The target was the molybdopterin synthase sulfur carrier subunit from Actinomycetota.

Target sequence: MQVTVSFLGPLRDRVGEKSLLVELPAAATYRDLLDSIGPTMQARLPDWAWDSGRRSFSARMMVSRNLAADLRDETTCLAEGDEILVVLPLAGG

Starting minibinder sequence: EKPEKIKEVVIKRIDDDNIEVTFKLEDGSERIGYQFAKGMTDEDLEELKKHYLKMGIYTLESNKGNIFYPDKETYEKFKDKDKDIFLKALQ

Modelled complex:
Amino acid sequence: MQVTVSFLGPLRDRVGEKSLLVELPAAATYRDLLDSIGPTMQARLPDWAWDSGRRSFSARMMVSRNLAADLRDETTCLAEGDEILVVLPLAGG
Amino acid sequence: EKPEKIKEVVIKRIDDDNIEVTFKLEDGSERIGYQFAKGMTDEDLEELKKHYLKMGIYTLESNKGNIFYPDKETYEKFKDKDKDIFLKALQ
């Protein structure tokens, strides 16, 4: 199945692409996605965006599946055509 | 739909992990935001500042706080989503 990982805001310049198209096995999980993109993320993203020890995005990155809630549970099953959005959020008052 | 255009960005480290970003807007007003920046070097902060100066910011106001989107694409994708989720991800 195919999923898309899209980088928003300043992360896009670091990755060098708007998005990555990722081929995964059927019934793949978010952990499978993270493991698949890990070498690319470690090579392209700085340590404040990608946590190589955890093999995942930094805990403060917002990761959204299909514009839904923040995706944190690595056991989440992914589906064909999912869009995974990654952004460094900024908020205040 | 148009970004708020920024005259100046001032970044201040408030602790080891966090920065305060002041956006001085072209209309004379200011917006103040907070961002996780653990592991960002001074060079990373300068690149971030240049990004906001180039793109402007899109502000979504709420009674729980403001969200500052870094470009039009991010604003358009998230402007209608639950703000609690987005604000919670920054805490």

Nothing here was measured; all structures and outcomes are computed predictions.

## Mutant 1

The binder received G33->L, H51->Y and F86->L. Strand residue G33 had grazed target L90, A91 and G92, helical H51 had rested on target G9 and P10, and loop residue F86 had covered target M62, V87 and P89.

The set appeared highly unfavorable to predicted binding and was dropped. No reliable complex emerged. Crowding at 33 or 51, or reduced nonpolar coverage at 86, could each have contributed.

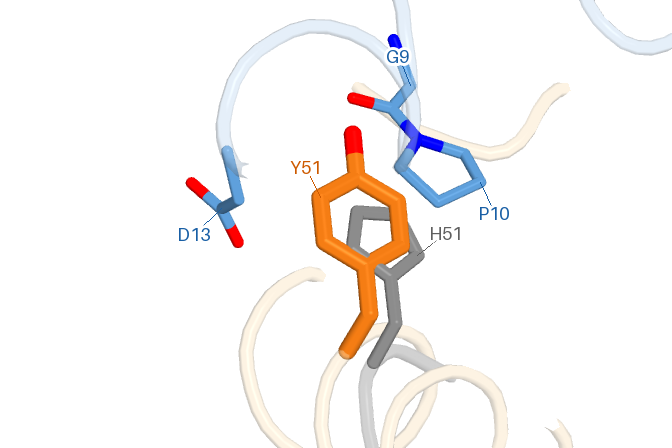
Binder H51->Y near target G9, P10 and D13, with the old side chain gray, the new one orange and target residues blue. In every panel, a dashed line is a polar contact in that particular model; the text goes by what most predictions agree on, which may be fewer bonds.

## Mutant 2

The replacements were K38->Y, D44->E and L90->R. In the binder's loops, K38 had brushed target W48 and L90 had touched target A91. D44, in the first helix, had formed a salt bridge with target R14 and both hydrogen-bonded to and leaned on target W48.

For this mutant, predicted affinity held steady, and the starting design was kept. Y38 and R90 made the same contacts as their predecessors. E44 no longer leaned on W48 but kept both polar interactions, probably because it preserved the carboxylate.

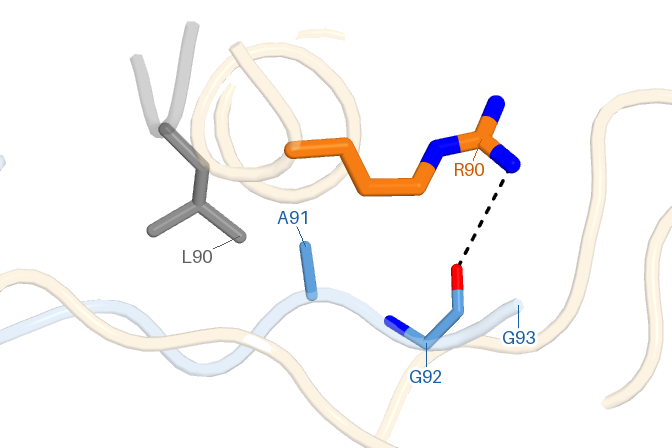
Binder L90->R near target A91, G92 and G93, with the old binder laid onto the new pose.

## Mutant 3

This mutant combined F68->W and L90->K. Binder strand residue F68 had paired its backbone with target L90 and lain against target L90 and A91. The binder's own L90 had touched target A91.

With these replacements, the modelled grip was much worse, and both were discarded. The binder could not be placed with confidence. Since arginine had been tolerated at 90, suspicion fell more on the bulky tryptophan, though neither change was tested alone.

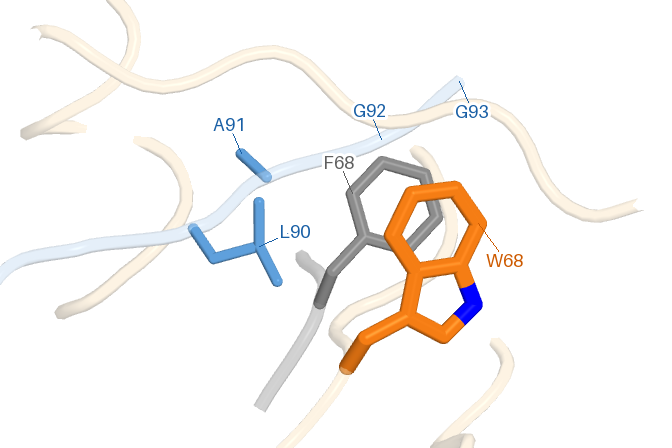
Binder F68->W beside target L90, A91, G92 and G93.

## Mutant 4

Next came D44->P and F78->M. Binder D44 had engaged target R14 and W48, while F78, in the second helix, had sat against target M62, S64, L67 and L85.

The predicted call was sharply reduced binding, so neither was kept. No dependable pose was found. Proline removed a charge and may have distorted the helix, while flexible methionine may have covered the largely nonpolar patch less well than a ring.

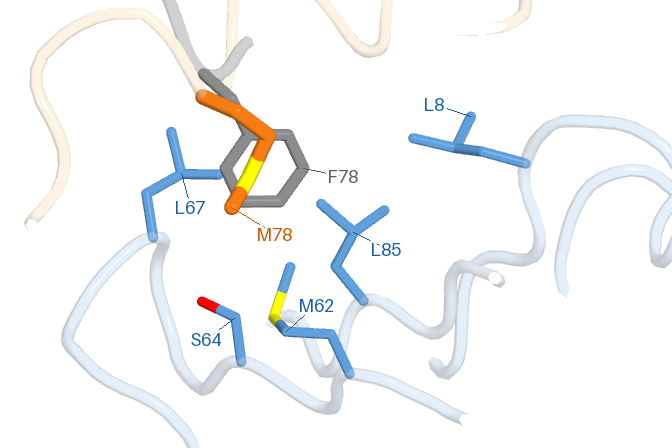
Binder F78->M among target L8, M62, S64, L67 and L85.

## Mutant 5

The binder took I67->F, D71->Q and A89->L. Strand residue I67 had only skimmed target L90 and A91. In the loops, D71 had hydrogen-bonded to the backbone of target G9, and A89 had lacked a steady partner.

The combination seemed very unfavorable to computed binding and was set aside. Its position on the target was uncertain. All the new side chains were larger, so crowding was plausible, but no contact evidence singled one out.

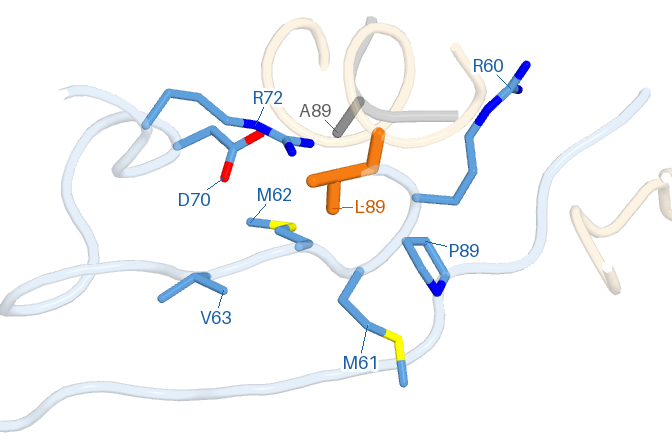
Binder A89->L near target R60 to V63, D70, R72 and P89, with the mutant laid onto the earlier design's pose.

## Mutant 6

M40->Y and Q91->Y both altered binder loop positions. M40 had leaned on target W48, and the terminal Q91 had made no lasting target contact.

Predicted affinity declined for this mutant, leaving the starting design in place. Again the pose was unreliable. A rigid tyrosine may have fitted against W48 less easily than methionine, although an effect from 91 could not be excluded.

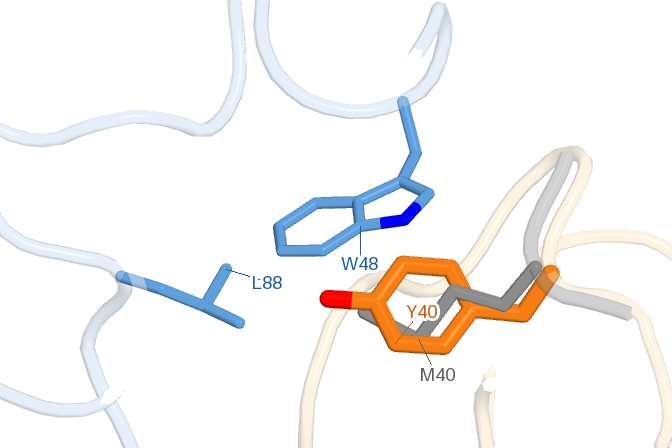
Binder M40->Y near target W48 and L88, with the mutant laid onto the earlier design's pose.

## Mutant 7

The replacements were Y34->K and N63->D. Binder strand residue Y34 had formed a backbone hydrogen bond with target A91 and touched target G92. N63, in a loop, had no regular target partner.

With this pair, the binder was predicted to grip better, and it became the best design so far. K34 kept the backbone bond but lost the G92 contact, and D63 stayed out of contact. The ring at 34 thus looked dispensable, but the contacts did not explain the gain.

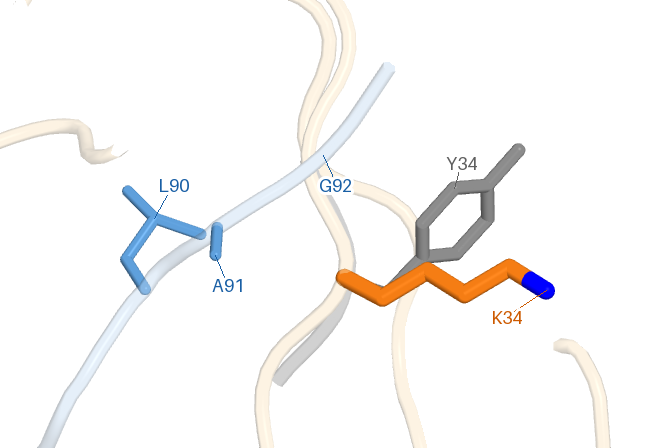
Binder Y34->K alongside target L90, A91 and G92.

## Mutant 8

Y52->W and K81->S were made in the best design so far. Binder Y52, in the first helix, had rested against target L90, and loop residue K81 against target L67.

The computed verdict was a steep fall in binding, and the pair was rejected. W52 still touched L90, but S81 had no steady contact. Binder T74 picked up target L8, while binder P70 left target P10. Serine probably lacked the reach of lysine's hydrocarbon stem, and tryptophan may have nudged the interface.

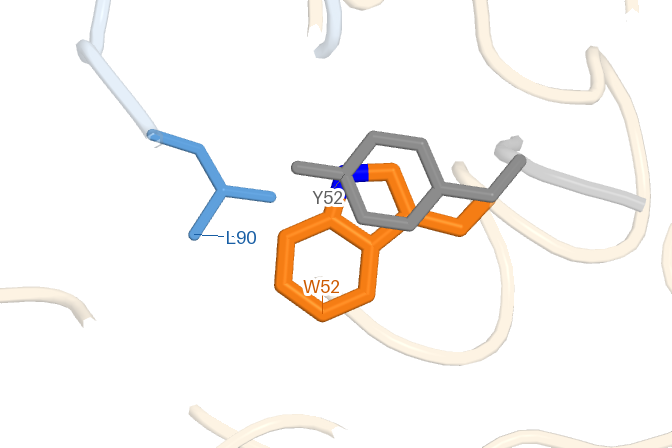
Binder Y52->W next to target L90.

## Mutant 9

K24->Y, S29->K and P70->L all lay in binder strands. Of the old residues, only P70 had steadily touched the target, at G9 and P10.

The trio appeared favorable to predicted binding and was carried forward. None of the new side chains held a target contact, but the backbone pairing shifted. Binder N66 and F68 lost their bonds to target G92 and L90, and binder I67 now paired with and lay against G92. Binder V21 also reached target L90. Removing proline may have let the strand realign along the target's C-terminal tail, though that replacement was not isolated.

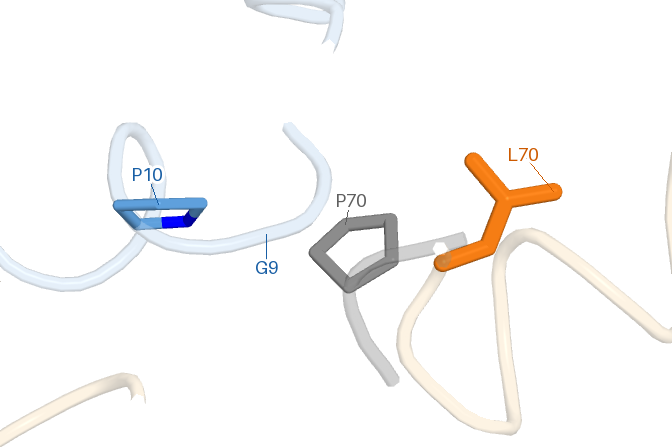
Binder P70->L near target G9 and P10.

## Mutant 10

This mutant carried Q35->N and A89->I. Binder strand residue Q35 had touched target L88 and L90 and hydrogen-bonded to the backbone of target P89. By now, binder A89 was nestled against target R60, M61, M62 and P89.

Modelled affinity declined, and the mutant was not retained. N35 kept L88 and the hydrogen bond but lost L90, and I89 touched only P89. Binder Q91 lost its backbone bond to target R60, while binder D44 and K88 gained contact with target W48 and D70, respectively. Asparagine may have been too short, and isoleucine, like leucine earlier, too bulky.

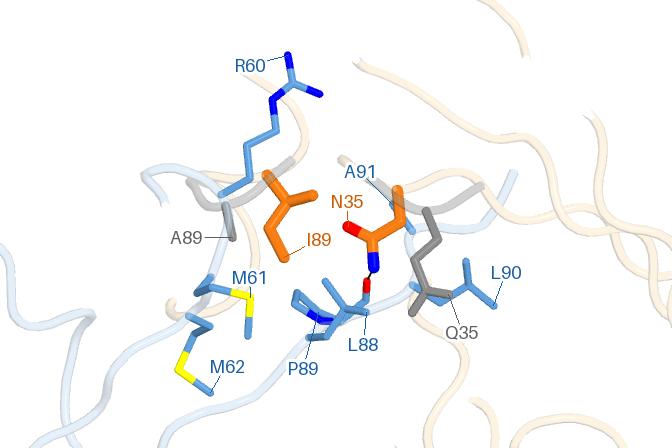
Binder A89->I and Q35->N with target R60 to M62 and L88 to A91.

## Mutant 11

The replacements were E47->Y and D71->E. Binder E47, in the first helix, had formed a salt bridge with target R14, and D71 had bonded to the backbone of target G9.

With them, the predicted grip was worse, and neither went forward. Y47 touched target P10 and D13 and hydrogen-bonded to D13. E71 kept its bond and also pressed against G9. These additions perhaps failed to repay the lost charge pair, or the longer side chain at 71 fitted poorly.

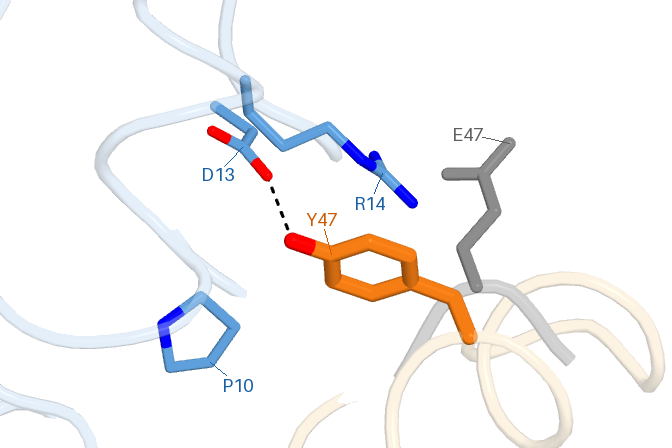
Binder E47->Y near target P10, D13 and R14.

## Mutant 12

Y69->Q was paired with Q91->L. Binder strand residue Y69 had made a backbone pairing with target L90 and covered target L90 and G92. Binder Q91 had bonded through its backbone to target R60.

The prediction was much weaker binding, so the best design so far stood. Q69 merely touched L90, and L91 had no stable contact. Binder I85 lost target D70, and binder F86 and A89 lost target P89, although binder K77 gained a salt bridge to target E83. The ring at 69 may have helped hold the target's tail in line.

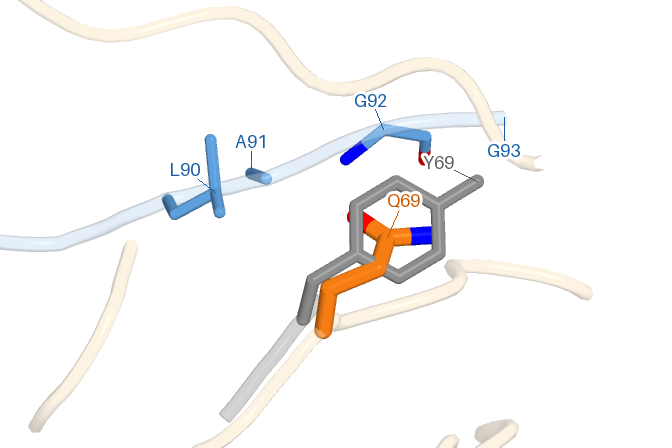
Binder Y69->Q beside target L90, A91, G92 and G93.

## Mutant 13

The binder received D44->N, E73->M and F78->H. D44 had bonded to target R14 and W48. In the second helix, E73 had touched target L8 and formed a salt bridge with target R12, and F78 had covered target M62, L67 and L85.

The set looked strongly unfavorable to computed binding and was abandoned. N44 and H78 kept only glancing contacts, and M73 lay against L8 and R12 without a charge pair. Binder Q35 lost its bond to target P89 and binder I85 left target A68, while binder K77 again bridged to target E83. Neutralizing acids facing arginines and putting a polar ring on a nonpolar patch were both plausible costs.

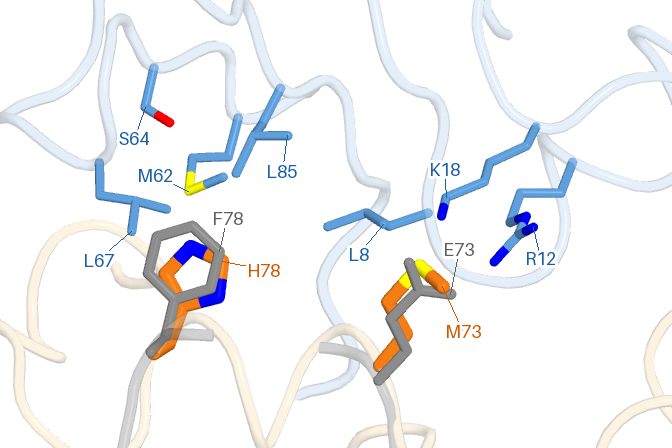
Binder F78->H and E73->M with target L8, R12, K18, M62, S64, L67 and L85.

## Mutant 14

This mutant combined F68->S and D71->N. Binder F68 had rested on target A91, and D71 had bonded to the backbone of target G9.

Its predicted affinity fell steeply, and it was dropped. S68 hydrogen-bonded to the backbone of target L90, but N71 only grazed target L8 and G9. Binder I85 lost target M62 and D70, and binder A89 lost target P89. Gains by binder K38, D44 and K77, at target R60, W48 and E83 respectively, apparently did not compensate. Aspartate's charge and short reach may both have mattered, as may phenylalanine's size.

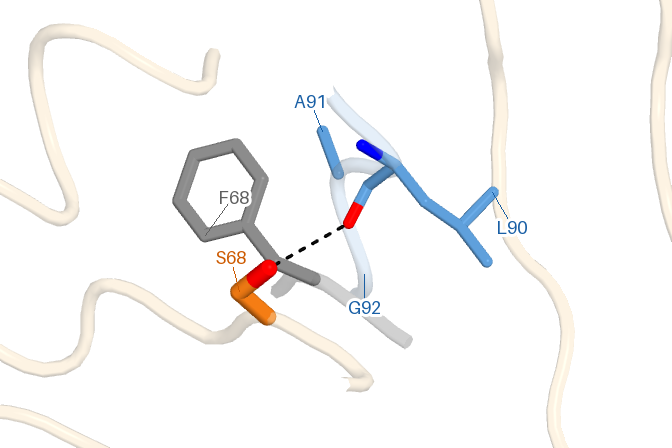
Binder F68->S near target L90, A91 and G92.

## Mutant 15

G56->H and K83->P changed binder loop residues that had made no persistent contact with the target.

With these, the binder was expected to grip better, and both were kept. Neither new residue engaged the target. Binder K77 traded its contact with target L8 for a salt bridge to target E83, but that bridge had also appeared in rejected mutants. Proline might have stiffened its loop; the contacts offered no clear explanation.

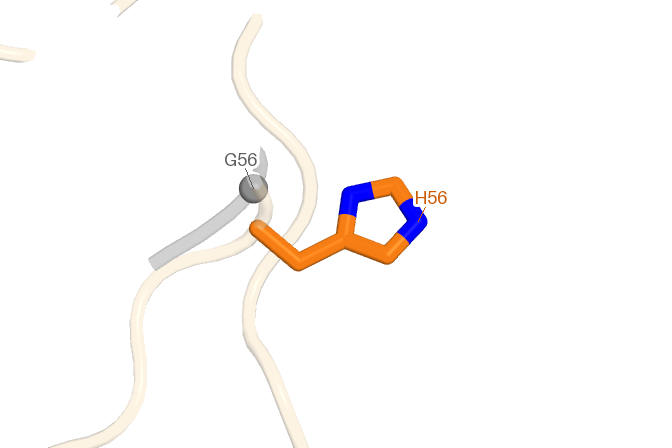
Binder G56->H, with no target residue close enough to be drawn.

## Mutant 16

The replacements were F36->E and K77->Y. Binder strand residue F36 had leaned on target R60, and K77, in the second helix, had formed a salt bridge with target E83.

The predicted call was enhanced binding, and the pair was adopted. E36 formed a salt bridge with R60. Y77 spread across target L8, L67, E83 and L85 and hydrogen-bonded to E83. Binder K38 gained a backbone bond to R60, and binder F68 touched target A91. Binder D44 lost its hydrogen bond to target W48, binder F86 left target V87, and binder A89 left R60. Charge matching and wider nonpolar coverage could both have helped.

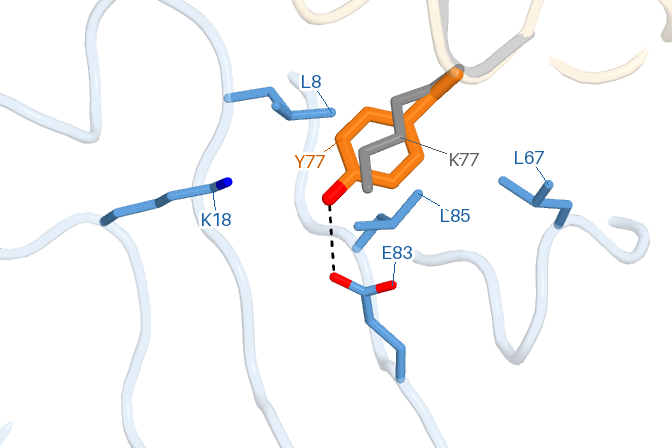
Binder K77->Y among target L8, K18, L67, E83 and L85.

## The resulting design

Mutant 16 was the best overall, with a confidently modelled interface and far better predicted binding than the start. It carried K24->Y, S29->K, Y34->K, F36->E, G56->H, N63->D, P70->L, K77->Y and K83->P.

Final sequence: EKPEKIKEVVIKRIDDDNIEVTFYLEDGKERIGKQEAKGMTDEDLEELKKHYLKMHIYTLESDKGNIFYLDKETYEYFKDKDPDIFLKALQ

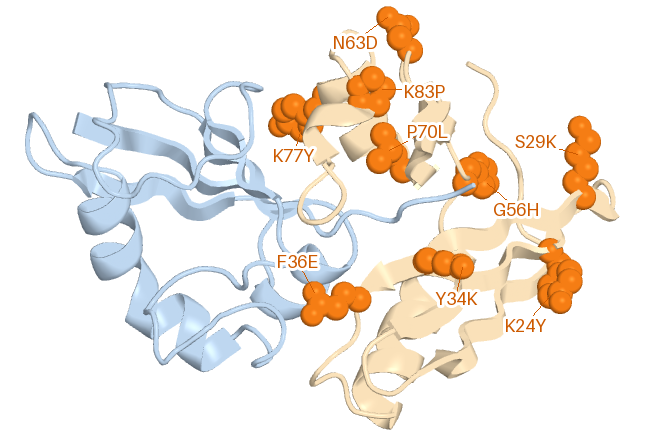
The final complex, with the target pale blue, the binder pale orange and side chains that differ from the start as orange spheres.

The predictions favored a binder that held the target's tail by backbone pairing, with binder 34, 67 and 69 meeting target A91, G92 and L90. Binder V21, F23, Q35, Y52 and Y69 surrounded target L90. Aromatic residues at binder 77, 78 and 86 suited the nonpolar surface of target L8, M62, L67, L85 and P89, with the Y77 hydroxyl also serving E83. Binder L48 and H51 covered target P10, and binder M40 and D44 met target W48.

Acids at binder 36, 47 and 73 matched target R60, R14 and R12/K18, while aspartate at 71 suited the backbone of target G9.

The predictions argued against removing those acids, swapping the aromatics at binder 68, 69, 78 or 86, enlarging 52 or 89, and shortening 35 or 81. Because replacements always came in groups, each single-position preference remained an inference.